Target, a DUF3846 domain-containing protein from Subtercola: MTRITGILIDAYGVLSTVSIDGTTSNTRLSGMYEHIECSTVDVIGLEDGIDVWVDDEGLYMQEPNPTLTGMLRLTRPFQTHLSGAGLFLTTDDEGETLPLTPEQIATVIGWWQVASGVPAPTAA

Starting nanobody (VHH): EVQLQASGGGLVQAGGSLRLSCAASRSIDYIKIMGWYRQAPGKQRELVASISRDGSTNYPDSVKGRFAISRDNAENTVYLQMNSLKPEDTAVYYCNTDQRFSGEFWGQGTQVTVSS

This is the structural model for those sequences.
């Protein structure tokens, strides 16, 4: 069983660490659908090799997510907004989904702190 | 953001066959629909085949029975098998995805020329 750890920003802008089963394409996609709460996904590349996975139909079916949108806009120009939850992961040179490194996790948390104005989560 | 590269075009006699390949820069398993399009000079780009994630395919009447699309997620590649080629099939062939945020990608296509 291959575990892929990432960061979820839920539809309300709340940050959490999540783990999905990356053993097969089906288990990985099912994990993404479960946490993002969607039936189809798309991916947006950010800085430092970090990607965010979102509901591909989110603009039609989901409410805007200002925290998630703000996080993305810290890294690149973005003319529209993001809706629903976002799942932050990374990828290798072959295009396979990988867990975030500790450095990438810190980067994502930093973006979230700026976009939300909330201090870093404490280790509990 | 997936990058797609079409290849495998060339010059072929009418009645012949070609197999086009569309290599993706990353895993394509999440992509709902992938397709092949073609554009002849002075004409609008038209769909020639599409394939969904579950393997369902769609073809316009002009190529139905002659063209076959297939998808290999393990190799991140989509194929177009073209049989019984006609001079009317002469065009530049493109592959694409239609994903909302990673966008529609129409990189350079591959030229198919069918001589009579």
């Amino acid at each position: 069983m291959t575990r892929i750890t990432g960061i979820l920003i839920d539809a309300y802008g709340v940050l959490s660490t999540v783990s999905i089963d990356g053993t097969t394409s089906n288990t990985r996609l099912s994990g993404m659908y479960e946490h993002i709460e969607c039936s189809t996904v798309d991916v947006i590349g950010l800085e430092d090799g970090i990607d965010v996975w979102v509901d591909d139909e989110g603009l039609y079916m989901q409410e805007p997510n200002p925290t998630l949108t703000g996080m993305l806009r810290l890294t690149r120009p973005f003319q529209t907004h993001l809706s629903g939850a976002g799942l932050f992961l990374t990828t290798d040179d072959e295009g396979e989904t990988l867990p975030l490194t500790p450095e990438q996790i810190a980067t994502v948390i930093g973006w979230w702190q700026v976009a939300s104005g909330v201090p870093a989560p404490t280790a509990a | 953001e997936v990058q797609l590269q079409a290849s495998g075009g060339g010059l072929v006699q009418a009645g012949g066959s070609l197999r086009l390949s569309c290599a993706a820069s990353r895993s394509i398993d999440y992509i709902k629909i992938m397709g092949w399009y073609r554009q002849a000079p002075g004409k609008q780009r038209e769909l020639v085949a599409s394939i969904s994630r579950d393997g369902s395919t769609n073809y316009p009447d002009s190529v139905k029975g002659r063209f076959a699309i297939s998808r290999d997620n393990a190799e991140n590649t989509v194929y177009l098998q073209m049989n019984s080629l006609k001079p009317e099939d002469t065009a530049v062939y493109y592959c694409n995805t239609d994903q909302r945020f990673s966008g529609e990608f129409w990189g350079q296509g591959t030229q198919v020329t069918v001589s009579s």

The site centered on a target strand running through Val41, Asp42, Val43 and Ile44. Around it lay the target's hydrophobic Trp53, Val54, Phe78 and Leu82, its acidic Asp51 and Asp56, and a helix carrying Ser25, Arg28 and Leu29. The nanobody engaged it mainly through CDR1 and CDR3. Numbering is sequential along each chain, with no antibody scheme applied. All structures and binding effects here came from computation, not experiment.

The first mutant combined R26S in CDR1 with R100Y and S102V in CDR3, and its predicted binding was much weaker than the starting design's. The binder's Arg26 had formed a salt bridge with the target's Asp51, while Arg100 had hydrogen-bonded to target Asp42, Asp56 and Tyr60, and Ser102 to Asp42. The mutant had no reliable pose, but removing two positive charges and a hydroxyl from an acidic surface was plausibly costly.

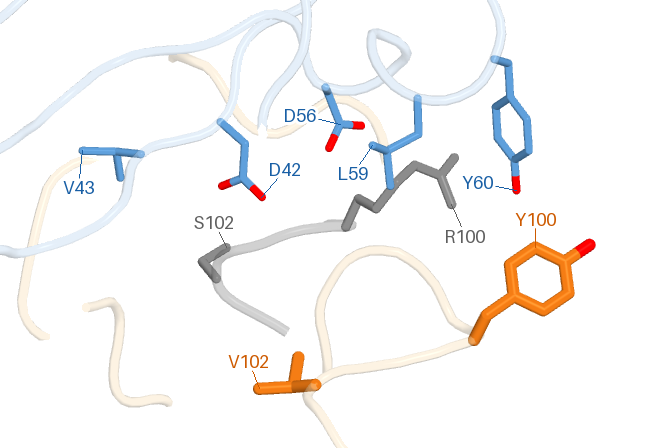
R100Y and S102V overlaid on the starting pose near target Asp42, Asp56 and Tyr60, with old side chains gray, new ones orange and target residues blue. In every panel, a dashed line is a polar contact in that particular model; the text follows the consensus of the predictions, so the two can differ.

Y30G with S102T was strongly disfavored by the calculation. The binder's Tyr30 had rested against the target's Val41, Asp42, Val43 and Trp53, and glycine had no side chain to cover that patch. Threonine kept a hydroxyl at 102, making the lost ring the likelier cause, though the mutant could not be placed with confidence.

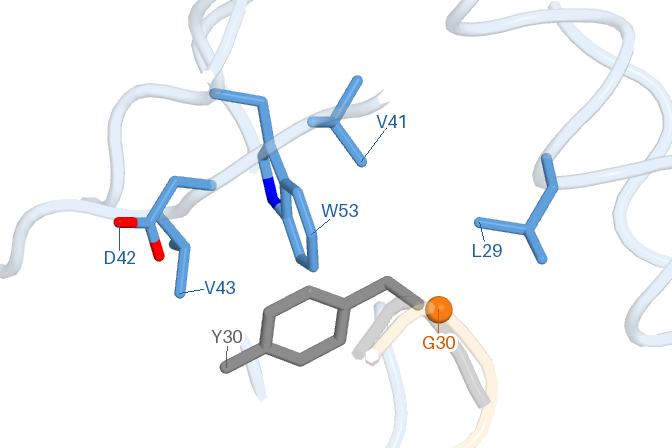
Y30G overlaid on the starting pose, beside target Val41, Val43 and Trp53.

Pairing Y30D with F101H also gave far weaker predicted binding. The binder's Phe101 had sat among the target's Asp42, Ile44, Val54, Phe78 and Leu82. No dependable pose emerged, but both mutations put more polar groups on largely greasy surfaces, and aspartate may also have been repelled by target Asp42.

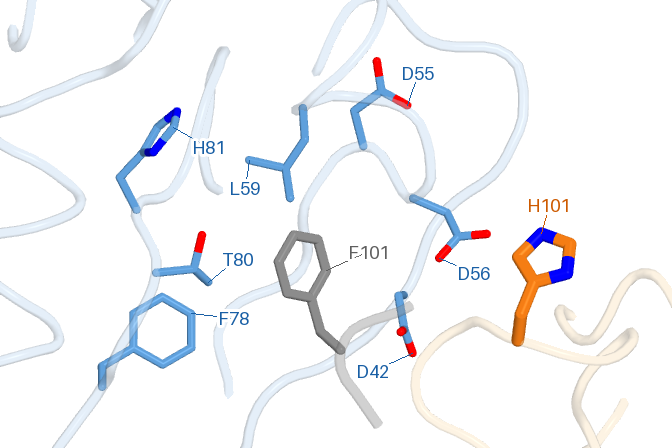
F101H overlaid on the starting pose, near target Asp42, Asp56 and Phe78.

The calculation heavily disfavored S27I plus Y30M, both in CDR1. The binder's Ser27 had made a backbone-to-backbone hydrogen bond with the target's Gly95, which isoleucine could in principle keep. With the pose uncertain, I could only suspect that its branching disturbed the loop, or that flexible methionine was a poor substitute for a flat ring.

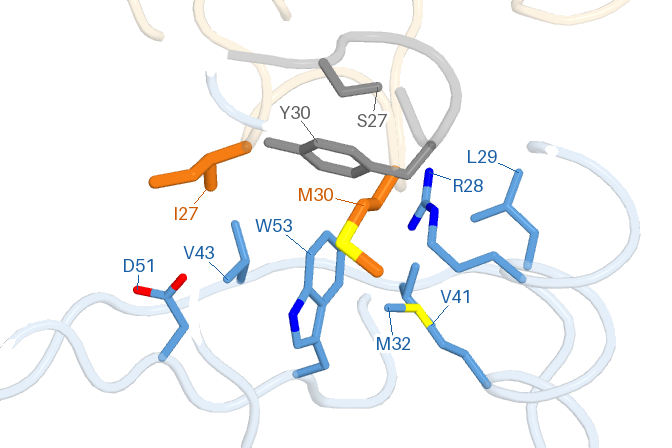
Y30M and S27I overlaid on the starting pose, with target Leu29, Val43 and Trp53.

With Q99Y and F101R in CDR3, predicted binding fell sharply. The binder's Gln99 had hydrogen-bonded to the backbone of target Val41 and leaned on Asp42. The new arrangement was unresolved, but arginine at 101 would have brought a charge into the hydrophobic pocket, a likely penalty even with acids nearby.

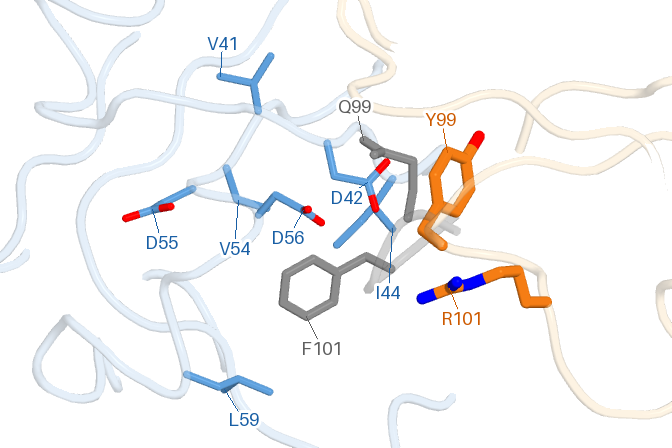
F101R and Q99Y overlaid on the starting pose, near target Asp42, Ile44 and Val54.

Q99F together with R100S was disfavored. Phenylalanine could not reproduce the glutamine's hydrogen bond to target Val41, and serine was probably too short to reach target Tyr60 as arginine had. Without a trustworthy pose, neither could be singled out.

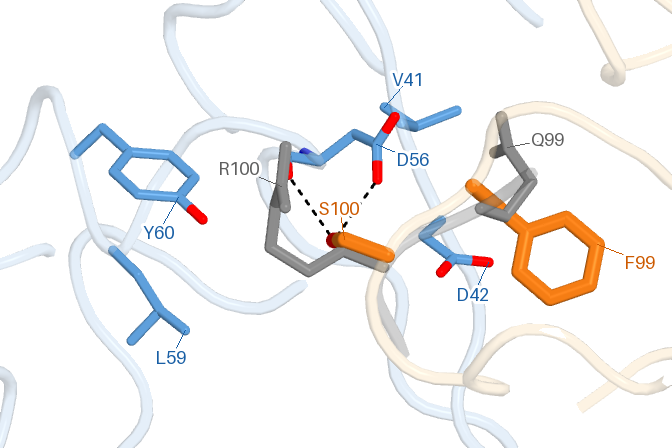
R100S and Q99F beside target Val41, Asp42, Asp56 and Tyr60.

Predicted binding was far weaker for the triple mutant Y30K, R53K and S102D. In CDR2, the binder's Arg53 had hydrogen-bonded to the target's Tyr33, and lysine was a conservative replacement. The other mutations looked harsher, putting a charge on the hydrophobic patch and an acid next to target Asp42, although no firm pose was available to confirm this.

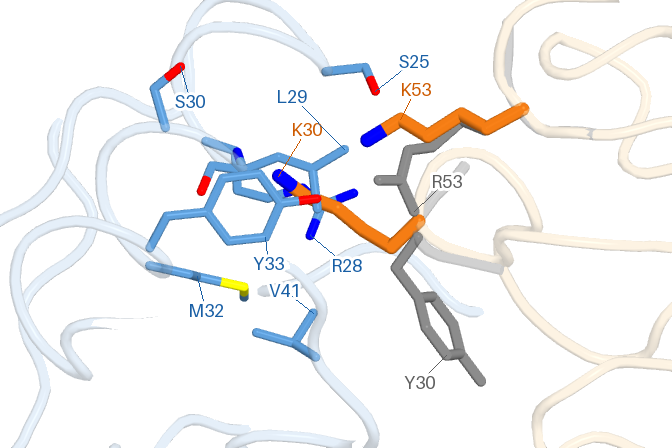
Y30K and R53K overlaid on the starting pose, near target Leu29, Tyr33 and Val41.

The all-aromatic set Y30W, R53W and R100Y weakened predicted binding. Tryptophan kept a ring at 30, but a larger one, and both arginines lost their charge. Extra bulk apparently did not make up for what was removed, and the binding geometry remained uncertain.

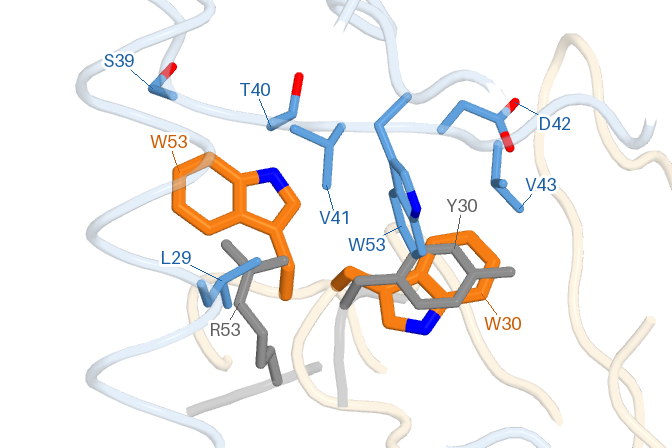
Y30W and R53W with target Thr40, Val41, Val43 and Trp53.

Q99K with F101Y left predicted binding essentially unchanged, so the starting design remained the running best. The binder's Lys99 kept glutamine's contacts, and added a hydrogen bond to target Thr40 and a salt bridge with Asp56. Tyr101 touched the same pocket residues as phenylalanine. Meanwhile, binder Arg26, Asp29 and Tyr30 lost their packing against target Gly95, Leu29 and Asp42, respectively, which may have canceled any gain.

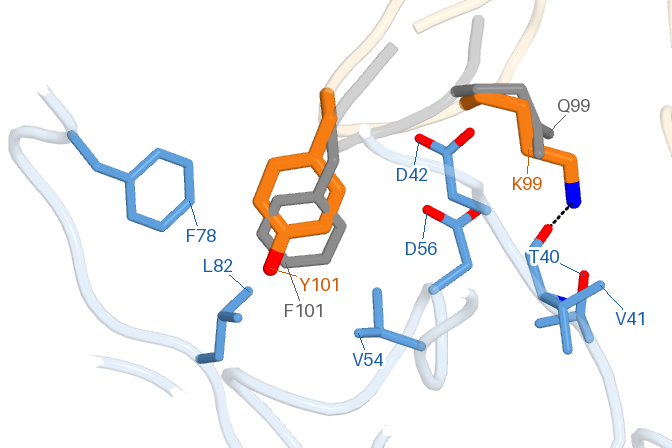
F101Y and Q99K among target Thr40, Asp42, Asp56, Phe78 and Leu82.

The calculation disfavored the combination of D29E, Q99R and R100Y. Like the aspartate before it, the binder's Glu29 bonded to target Ser25 and Arg28, but it lost touch with Leu29 and came close to the target's like-charged Glu96. Arg99 gained a salt bridge with target Asp56 while giving up the Val41 hydrogen bond. Tyr100 lay against target Leu59 and kept a backbone bond to Asp56, but lost the links to Asp42 and Tyr60. The salt bridge from binder Lys32 to target Glu57 also disappeared, so the losses seemed to outweigh the gains.

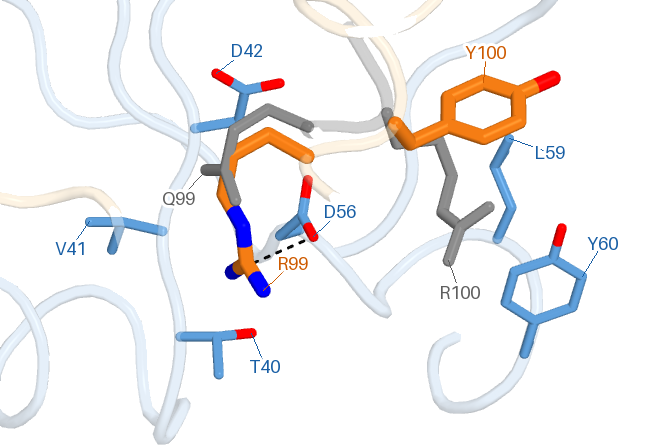
R100Y and Q99R near target Asp42, Asp56, Leu59 and Tyr60.

Y30F plus F101G produced a large drop in predicted binding and no convincing pose. Position 30 lost only a hydroxyl, whereas position 101 lost the whole side chain that had filled the target's pocket. Glycine, which would also loosen CDR3, was the more obvious suspect, but it was not tested alone.

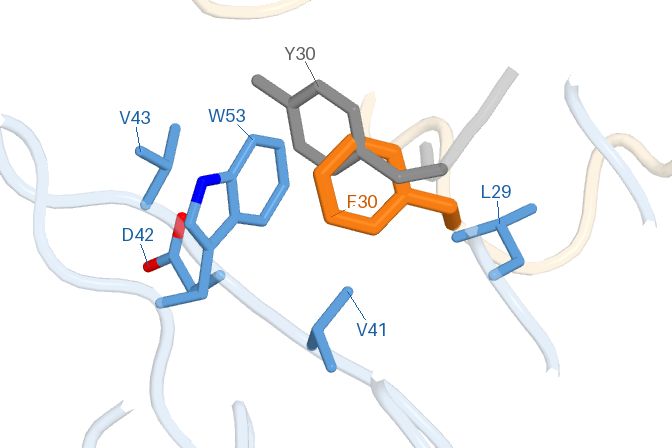
Y30F beside target Val41, Asp42, Val43 and Trp53.

R100D and S102G together made predicted binding weaker. One reversed a charge near the target's Asp42 and Asp56, and the other removed the hydroxyl that had bonded to Asp42. Repulsion and a lost hydrogen bond would fit, though the model settled on no clear pose.

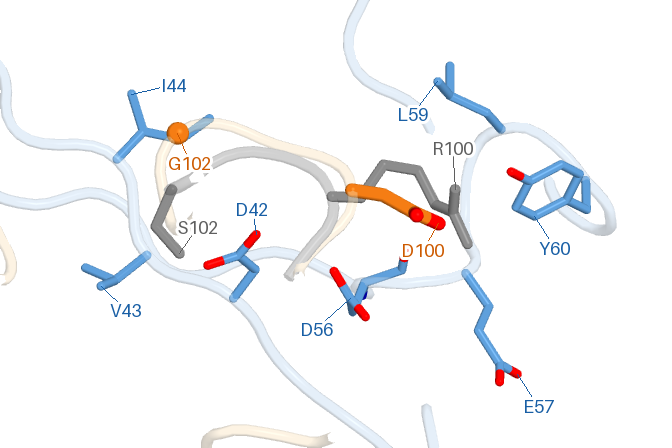
R100D and S102G near target Asp42, Asp56 and Glu57.

A mutant carrying K32A, R100N and S102D was strongly disfavored. It removed the lysine that had paired with target Glu57, neutralized position 100 and again placed an acid by target Asp42. Its pose was unreliable, but all three mutations made the binder more negative against an acidic site.

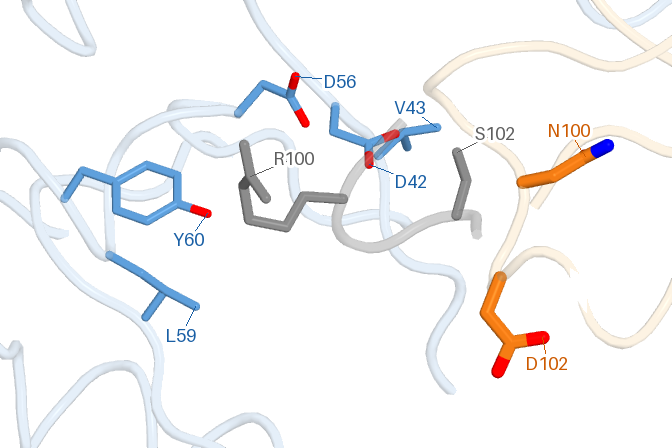
R100N and S102D overlaid on the starting pose, beside target Asp42, Asp56 and Tyr60.

R100T with F101L was favored by the calculation and became the running best. The binder's Thr100 hydrogen-bonded to target Asp56 through both backbone and side chain, and packed against Asp56 and Tyr60. Leu101 left the pocket and the Asp42 backbone bond, instead bonding to target Asp56 and touching Leu59. CDR3 thus seemed to have shifted its hold toward Asp56. Arginine was evidently dispensable at 100, but neither mutation could be credited separately.

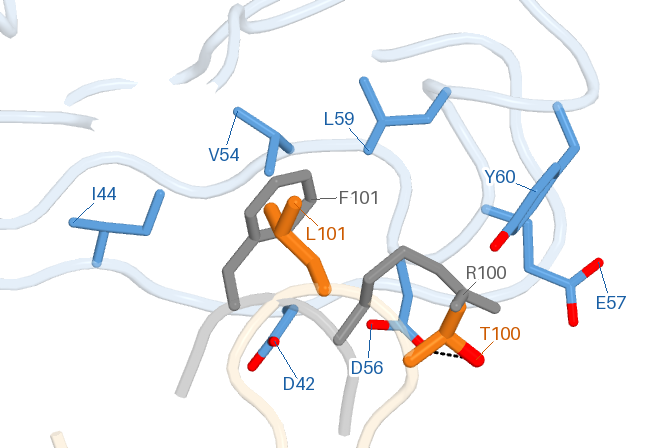
F101L and R100T with target Asp42, Asp56, Leu59 and Tyr60.

On that background, R53E, Q99L and the reversion L101F strengthened predicted binding again, giving a new running best that retained Thr100. The binder's Arg53, which by then had been bonding to target Ser39 and Thr40, gave way to a glutamate with no stable contact. Leu99 lost the Val41 hydrogen bond but still packed against target Asp42 and Asp56. Phe101 returned to the pocket and regained its backbone bond to Asp42.

Elsewhere, binder Glu1 gained a backbone pairing with target Val43, and Thr100 a bond to the Asp56 backbone. Binder Tyr30 drew away from target Asp42 and Val43, and Lys32 lost a salt bridge it had been making with Asp56. Filling the pocket while Thr100 held Asp56 was a plausible source of the improvement, though the three mutations were not separated.

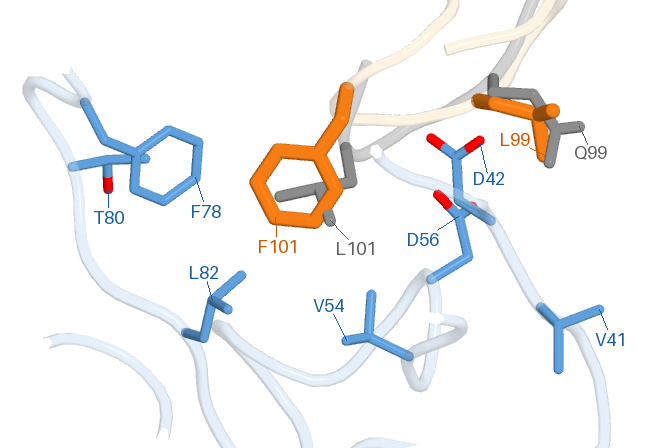
L101F and Q99L among target Asp42, Val54, Asp56, Phe78 and Leu82.

Adding D29S, Y30F and L99Q to this running best left predicted binding much weaker. The binder's Asp29 had hydrogen-bonded to target Ser25 and formed a salt bridge with Arg28, whereas serine only grazed Ser25 and Leu29. Phe30 kept target Val41 and Trp53 and also reached Asp42 and Val43, and Gln99 recovered the Val41 hydrogen bond but stopped touching Asp56. The lost grip on the target's helix was the most apparent explanation.

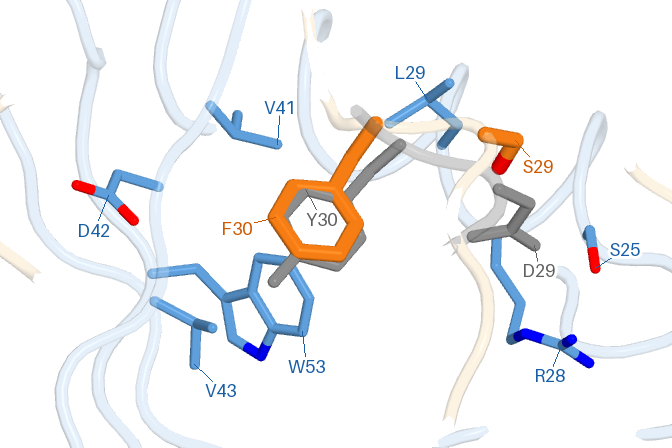
Y30F and D29S near target Ser25, Arg28, Val41 and Trp53.

D29R with L99F was strongly disfavored relative to the running best. Arginine put a positive charge where aspartate had paired with the target's Arg28, and phenylalanine added bulk beside target Asp42 and Asp56. Repulsion or crowding could have been responsible, but no credible pose distinguished them.

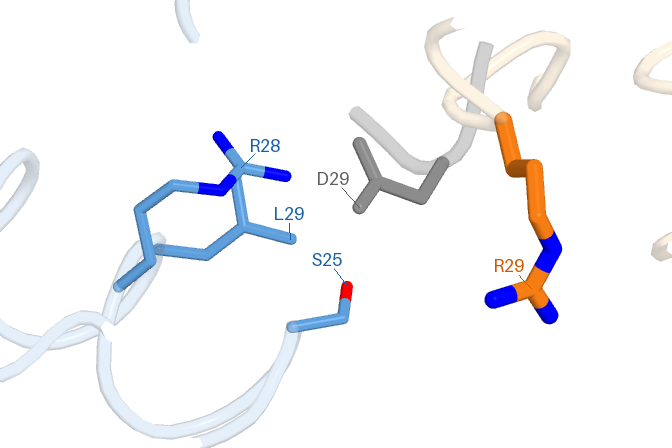
D29R overlaid on the running best's pose, beside target Ser25, Arg28 and Leu29.

The best design overall carried R53E, Q99L and R100T, with Phe101 restored. Its predicted binding was much stronger than the starting design's, and its interface was modeled with moderate confidence.

Final nanobody: EVQLQASGGGLVQAGGSLRLSCAASRSIDYIKIMGWYRQAPGKQRELVASISEDGSTNYPDSVKGRFAISRDNAENTVYLQMNSLKPEDTAVYYCNTDLTFSGEFWGQGTQVTVSS

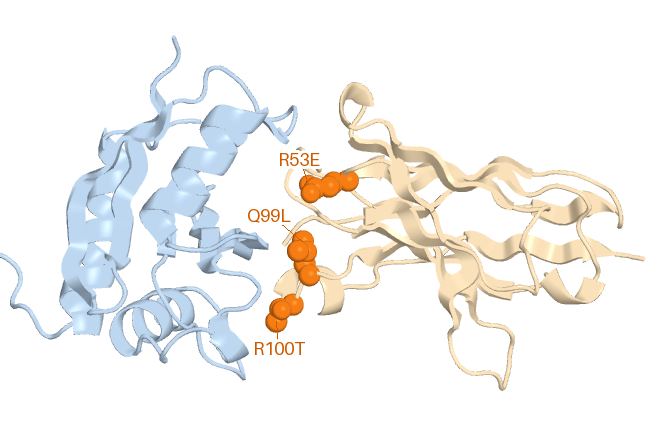
The final complex, with the target pale blue, the binder pale orange and side chains that differ from the start as orange spheres.

For this target, the predictions favored a CDR3 that engaged both Asp42 and Asp56. That meant a compact hydrogen-bonding threonine at binder position 100, leucine at 99 lying against those aspartates, and serine at 102 bonding to Asp42. Phenylalanine at 101 filled the target's Ile44, Val54, Phe78 and Leu82 pocket, with tyrosine apparently tolerated and leucine workable in a different arrangement. In CDR1, they favored keeping Asp29 opposite target Ser25 and Arg28, Tyr30 on target Val41 and Trp53, and Arg26 paired with target Asp51. The backbones of binder Glu1 and Ser27 added bonds to target Val43 and Gly95, while binder position 53 needed no steady contact.

The calculation disfavored mutants with an acid at binder position 100 or 102, with glycine, histidine or arginine at 101, or with an aromatic at 99, along with every mutant that replaced Asp29 or Tyr30. Since mutations always came in groups, these are patterns to avoid rather than established effects of single residues.